The target is a MurR/RpiR family transcriptional regulator from Hyphomicrobiales, possibly just one domain of it: MLIAKRELILPAKLETVARVMFAEPDYVAFENSASIARRCNVSTTTLSRLAPRLGFRSFKEMQNCFRNHILDRKAQRKPS

The starting design is an antibody Fv: VH: EVKLLESGPGLVAPSESLSITCTISGFSITSYHVSWIRQPPGKGLEWLGVILYNGKTNFNSLFKSRLSITRDNSKSQVFLEMDSLQTDDTAMYYCAKIRGRQGFDYWGQGTSVTVSS VL: EIVMTQSPKFMSTSIGDRVNITCKATQNVLFFVTWYQQKPGQSPQALIFLAMFRYTGVPARFTGSGSGTDFTLTINNVKSEDLADYFCLQLFSDYATFGSGTKLEIK

This is the structural model for those sequences.
């Protein structure tokens, strides 16, 4: 689990990608990486570089967090 | 697997210097950042600073003039030095591993430092 | 620079209640907020990262929300083991800032 040289500072391009992704978590959860990269106006390589900067081991791990979040948003069930 | 352990002097006289050692196993300090955090009794957490994987440092501006963070890569140790201690520097001192923008994922148990005559 | 202001400072609640703890940043920190729980006599433990994702092992009754400057930690169905101090942390900048903390007591 290696962190890049500039790990405490997120470059502006990756910051922009992250803003789009976190504004549209449903889209990130269910679309493939090519579609997500297109939505963010970046290459799939650029999209994949975001994951380690945010502390994920892969894009897939990051996407799974979004998927689980979407599933959990209906988990506001009352105690029985 | 991942362990951080702080070791410090316990008691320090006012105006003296503090030296704390963080001994690390389970990850490489040349691959991950290590941060220092303290907590005065009954109070909140204060971030002190960080040593990056490449040895560069950054400090909380409130403490920058009296802090130094260094390391010994061969011993897997990170050192906190703080000068001119006063009684309000009494706190539990922690070292912690950083997992990118996800925060501090592993913490030491802390070492208590009391500044008293 | 970036100050994280938590409220309430202190909260007393009953088992089964829903609790909201808020954190406000003086600047836009996007979603780079982490929430910590600190039980008496223990080191802090991570609960929520990137404003909304639970760390492995954190019960589903803990949820995080917000972006920009306003963030909330919600505890649904409070349990006795939730007696703790709670802290937010910003990780947007090249320095970290903890919130002032919230002490949660169980009646």

Binder residues are marked HC (heavy chain) or LC (light chain) and numbered sequentially along each chain, while unmarked residues belong to the target. All structures and binding effects here are computed, and none has been measured.

The site takes in the target's N-terminal loop (M1 to L10), a helical stretch from E15 to P25, the segment from R53 to R57, and helical residues from E61 onward. At the start, HC CDR-H3 hydrogen bonds to the backbone of L8, L54 and G55. LC CDR-L1 and CDR-L2 lie against a largely hydrophobic surface that includes A18, F22, F56 and F66, and LC R54 forms a salt bridge with D72.

## Candidate 1: HC I98V

HC I98V is evaluated for its effect on binding, and the predicted call is neutral. Neither isoleucine nor valine makes a steady target contact from this CDR-H3 position, so trimming a methyl group presumably costs little. LC D94 picks up packing on L8, but the starting design remains the best design so far.

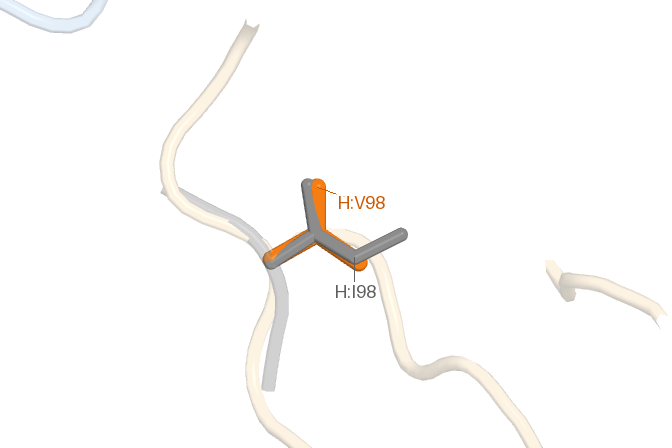
HC I98V with no target residue close enough to draw; in the close-ups, the old side chain is gray, the new one orange and target residues blue. In every panel, a dashed line is a polar contact in that particular model; the text goes by what most predictions agree on, which may be fewer bonds.

## Candidate 2: LC F53G

The LC F53G variant is predicted to bind about as strongly as the best design so far. The CDR-L2 phenylalanine packs on F22, C65, F66 and H69, and glycine keeps none of that.

The pose also shifts. HC R101 gains a backbone hydrogen bond with R53, and LC L30 moves from E15 onto A18 and F22, while LC L50 leaves F22 and the salt bridge between HC R99 and E61 breaks. The new contacts may offset the losses. The change is not kept.

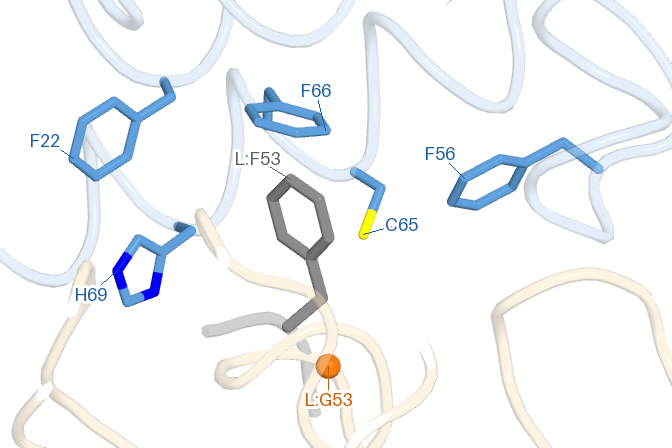
LC F53G, shown with target residues F22, F56, C65, F66 and H69.

## Candidate 3: HC S31G

My guess from the modelling is that HC S31G leaves binding unchanged. This CDR-H1 serine only grazes L2, and glycine has no steady contact, so there seems to be little to lose. Serine stays.

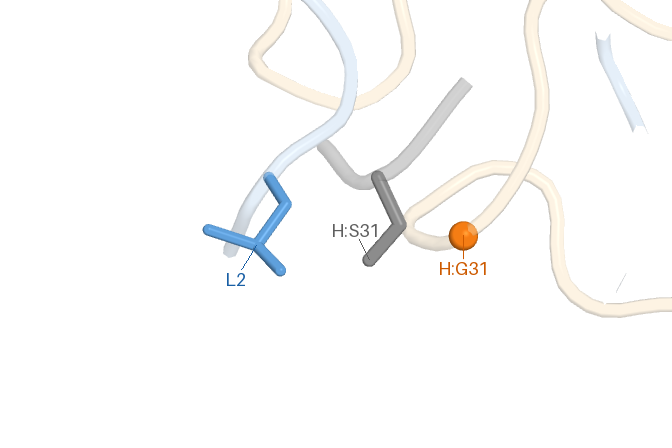
HC S31G beside target residue L2.

## Candidate 4: HC R99M

For HC R99M, the computed call is neutral. The CDR-H3 arginine hydrogen bonds to the G55 backbone and forms a salt bridge with E61, but it also sits near the positive charge of R57. Methionine gives all of this up and just brushes G55. Relief from repulsion may balance the lost polar contacts. The change is not carried forward.

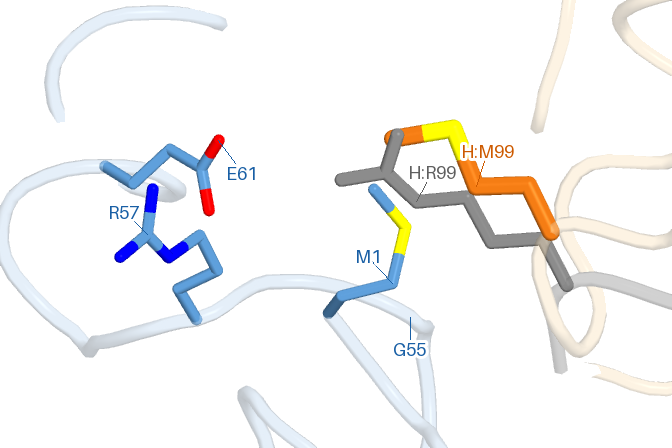
HC R99M with target residues M1, G55, R57 and E61.

## Candidate 5: HC R99L

With HC R99L, the modelled interaction keeps the strength of the best design so far. Leucine makes only glancing contact with L2 and G55. A second uncharged replacement doing as well as arginine suggests that the arginine's polar contacts bring little net benefit here. Arginine stays all the same.

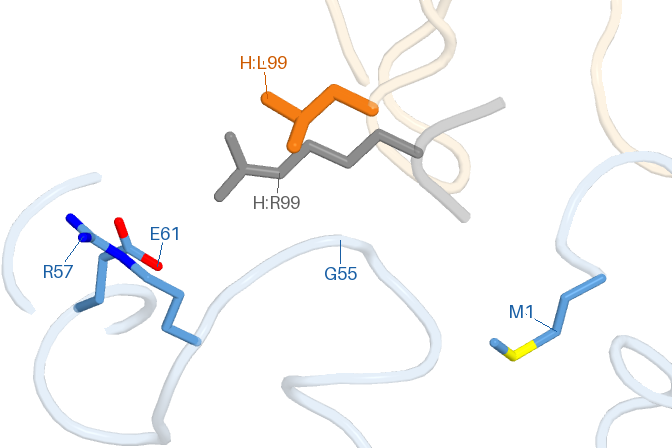
HC R99L with target residues M1, G55, R57 and E61.

## Candidate 6: HC R101Y and LC F53L

I expect HC R101Y together with LC F53L to weaken binding. In CDR-H3, arginine hydrogen bonds to the L8 backbone and packs on L8 and L54. Tyrosine keeps L54 but trades L8 for M1, A4 and a backbone hydrogen bond with R53. Leucine at LC 53 holds F66 and H69 but loses F22 and C65, and as the pose shifts, LC L50 also comes off F22.

Glycine is tolerated at LC 53, so lost bulk there is not a sufficient explanation. The two effects can't be separated, and both changes are dropped.

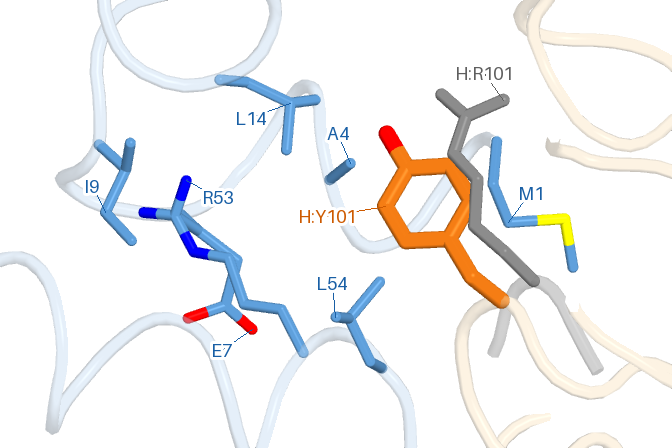
HC R101Y among target residues M1, A4, E7, I9, L14, R53 and L54.

## Candidate 7: LC L50D

The predicted call on LC L50D is strongly unfavorable. This CDR-L2 leucine packs on the rings of F22 and F56. With aspartate, no reliable bound arrangement emerges, so there are no new contacts to read. The likely trouble is that a carboxylate must shed its water to sit against a hydrophobic surface that offers it no partner. Leucine stays.

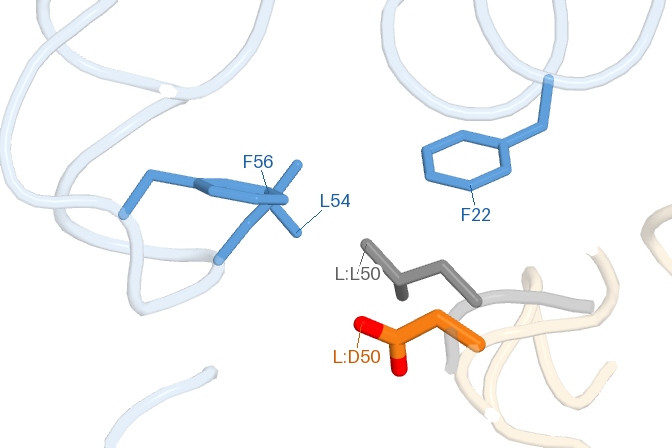
LC L50D with target residues F22, L54 and F56.

## Candidate 8: HC H33R and LC M52Y

The variant carrying HC H33R and LC M52Y is computed to match the strength of the best design so far. The CDR-H1 histidine lightly touches I3 and L8, whereas arginine packs on E7 and forms a salt bridge with it. In CDR-L2, methionine covers F22, F66 and H69, but tyrosine keeps only F22.

HC L52 also gains A4, and LC D94 gains L8. Gains on the loop may cancel losses on the helices, or neither may matter much. The pair is not kept.

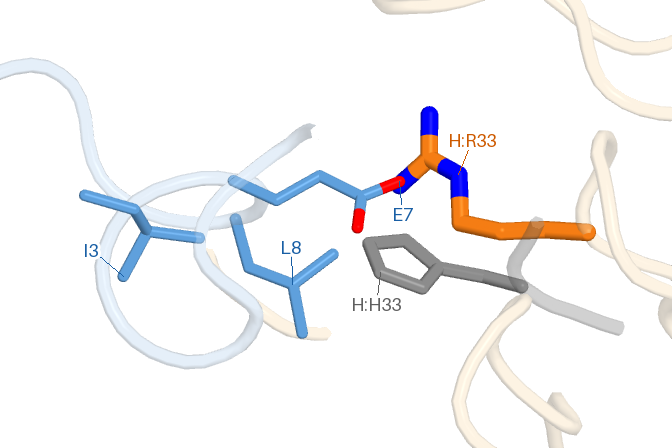
HC H33R with target residues I3, E7 and L8.

## Candidate 9: HC Y53F

Going by the prediction, HC Y53F leaves binding unchanged. Without its hydroxyl, this CDR-H2 ring packs on K5 instead of A4, and HC H33 gains a hydrogen bond to the A4 backbone. The target's loop seems to accommodate either ring, and tyrosine stays.

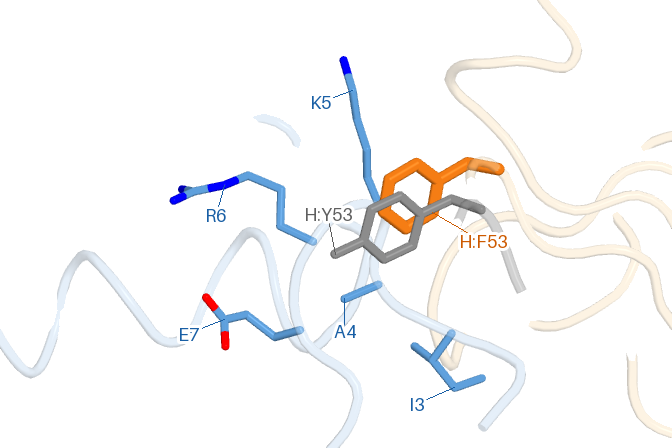
HC Y53F alongside target residues I3, A4, K5, R6 and E7.

## Candidate 10: HC R99E and LC M52K

HC R99E with LC M52K gets an unfavorable call for predicted binding. Glutamate loses the arginine's bonds to G55 and E61 and merely skims G55. Lysine keeps the methionine's packing on F22 and H69 and hydrogen bonds to the F22 backbone, but it loses F66.

Uncharged residues at HC 99 lose the same bonds without penalty, so I suspect the new charges, an acid near E61 or an amine on a hydrophobic patch. Either could be responsible, and neither is kept.

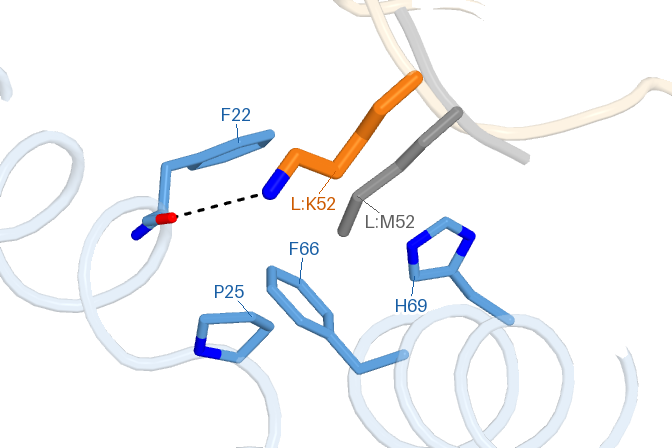
LC M52K with target residues F22, P25, F66 and H69.

## Candidate 11: HC R101F

The HC R101F variant is predicted to hold level with the best design so far. Phenylalanine gives up the arginine's hydrogen bond and packing at L8, but it packs on L10, R53 and L54, while LC D94 gains L8. Hydrophobic contact can apparently stand in for the hydrogen bond. The starting design is still the best design so far.

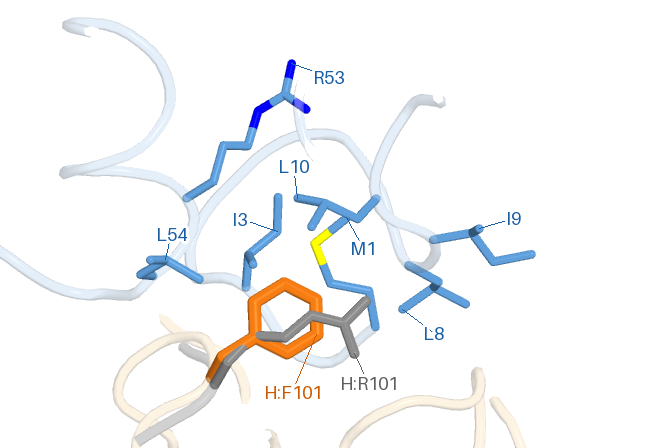
HC R101F among target residues M1, I3, L8, I9, L10, R53 and L54.

## Candidate 12: LC F92Y

My reading of the computed result is that LC F92Y strengthens binding. The CDR-L3 phenylalanine just reaches L8, and tyrosine adds a light touch on E15. A hydroxyl is a reasonable neighbor for a carboxylate, though contacts this faint don't establish the cause. This candidate becomes the best design so far.

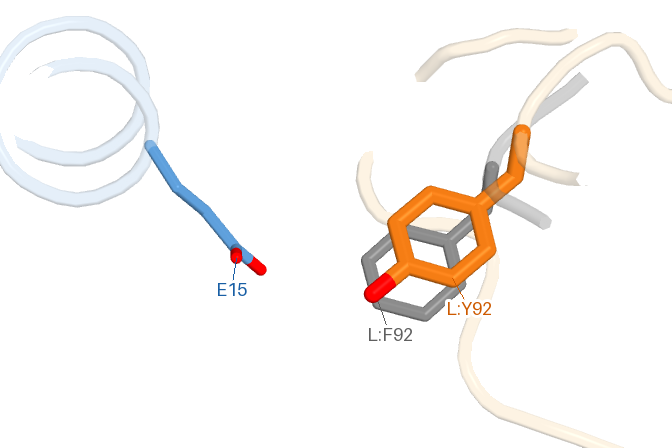
LC F92Y next to target residue E15.

## Candidate 13: LC F31M

LC F31M, added on top of LC F92Y, gets a favorable predicted call. Phenylalanine and methionine both pack on A18 and F22 from CDR-L1, so the contacts don't explain the gain. A flexible side chain may simply fit this helix surface better than a rigid ring. The change is carried forward.

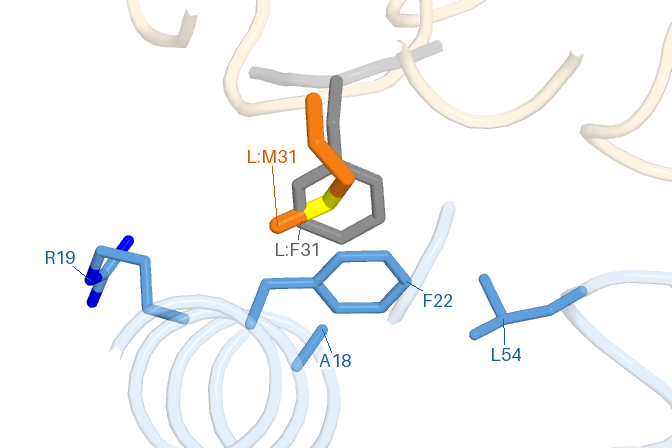
LC F31M with target residues A18, R19, F22 and L54.

## Candidate 14: HC R101T

With HC R101T, the modelled interaction loses strength against the best design so far. Here arginine hydrogen bonds to the L8 backbone and packs on L54, while threonine only grazes L8, R53 and L54. It is probably too short to supply either that bond or the packing that phenylalanine offers instead. The change is dropped.

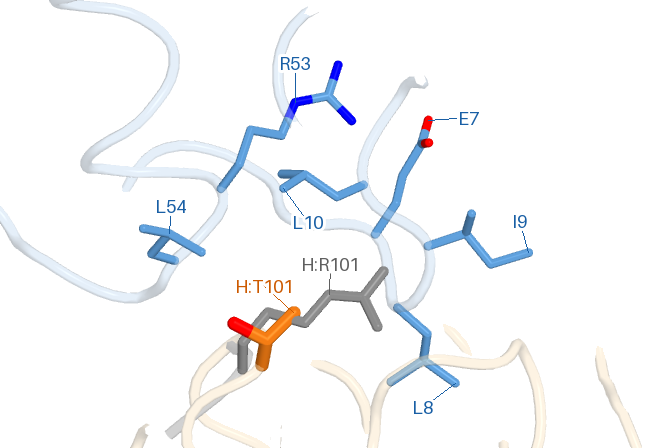
HC R101T among target residues E7, L8, I9, L10, R53 and L54.

## Candidate 15: HC R101K and HC Q102M

I expect HC R101K together with HC Q102M to strengthen binding. Lysine keeps the arginine's hydrogen bond to L8 and its packing on L54, and adds main-chain hydrogen bonds with R53 and L54. Next door, glutamine hydrogen bonds to the backbone of L54 and G55 and packs on G55. Methionine loses the bond to G55, but has a main-chain bond with L54 and packs on both G55 and F56.

CDR-H3 may gain from closer backbone pairing and extra hydrophobic contact, though neither change can take the credit alone. Both are kept.

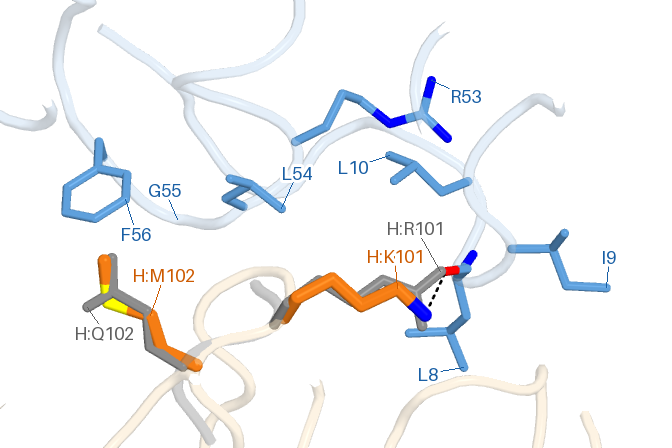
HC R101K and HC Q102M with target residues L8, I9, L10, R53, L54, G55 and F56.

## What the predictions favor

The best design overall carries LC F92Y, LC F31M, HC R101K and HC Q102M: VH: EVKLLESGPGLVAPSESLSITCTISGFSITSYHVSWIRQPPGKGLEWLGVILYNGKTNFNSLFKSRLSITRDNSKSQVFLEMDSLQTDDTAMYYCAKIRGKMGFDYWGQGTSVTVSS VL: EIVMTQSPKFMSTSIGDRVNITCKATQNVLMFVTWYQQKPGQSPQALIFLAMFRYTGVPARFTGSGSGTDFTLTINNVKSEDLADYFCLQLYSDYATFGSGTKLEIK

It is predicted to bind far better than the starting design, and its interface is modelled with confidence. In this complex, LC Y92 packs on E15 and hydrogen bonds to it.

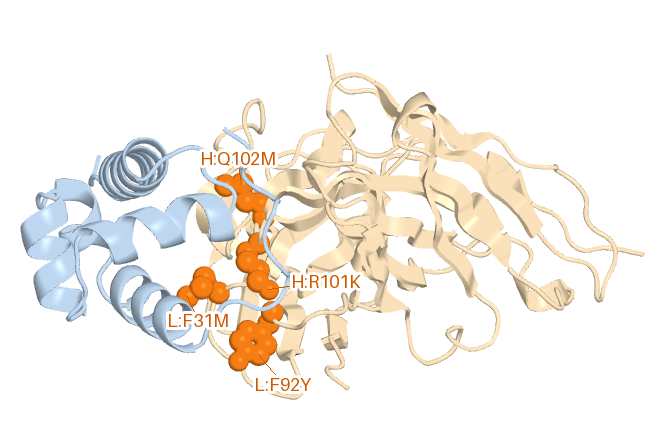
The whole final complex, with the target pale blue, the binder pale orange and the side chains that differ from the start as orange spheres.

The predictions favor hydrophobic LC side chains over A18, F22, L54 and F56, with leucine at LC 50 and methionine at LC 31, plus a tyrosine at LC 92 facing E15. In CDR-H3, they favor a side chain at HC 101 large enough to pack on L54. The best combination tried is lysine there, reaching the L8 backbone, with methionine at HC 102 against G55 and F56.

There is more freedom elsewhere. HC 31, HC 53 and HC 98 accept the modest changes tried, HC 99 accepts methionine or leucine, and LC 53 can lose its ring, although the pose shifts.

Above all, the predictions argue against aspartate at LC 50, and also against a short residue such as threonine at HC 101. HC R101Y with LC F53L and HC R99E with LC M52K are disfavored as pairs, with the individual effects unresolved.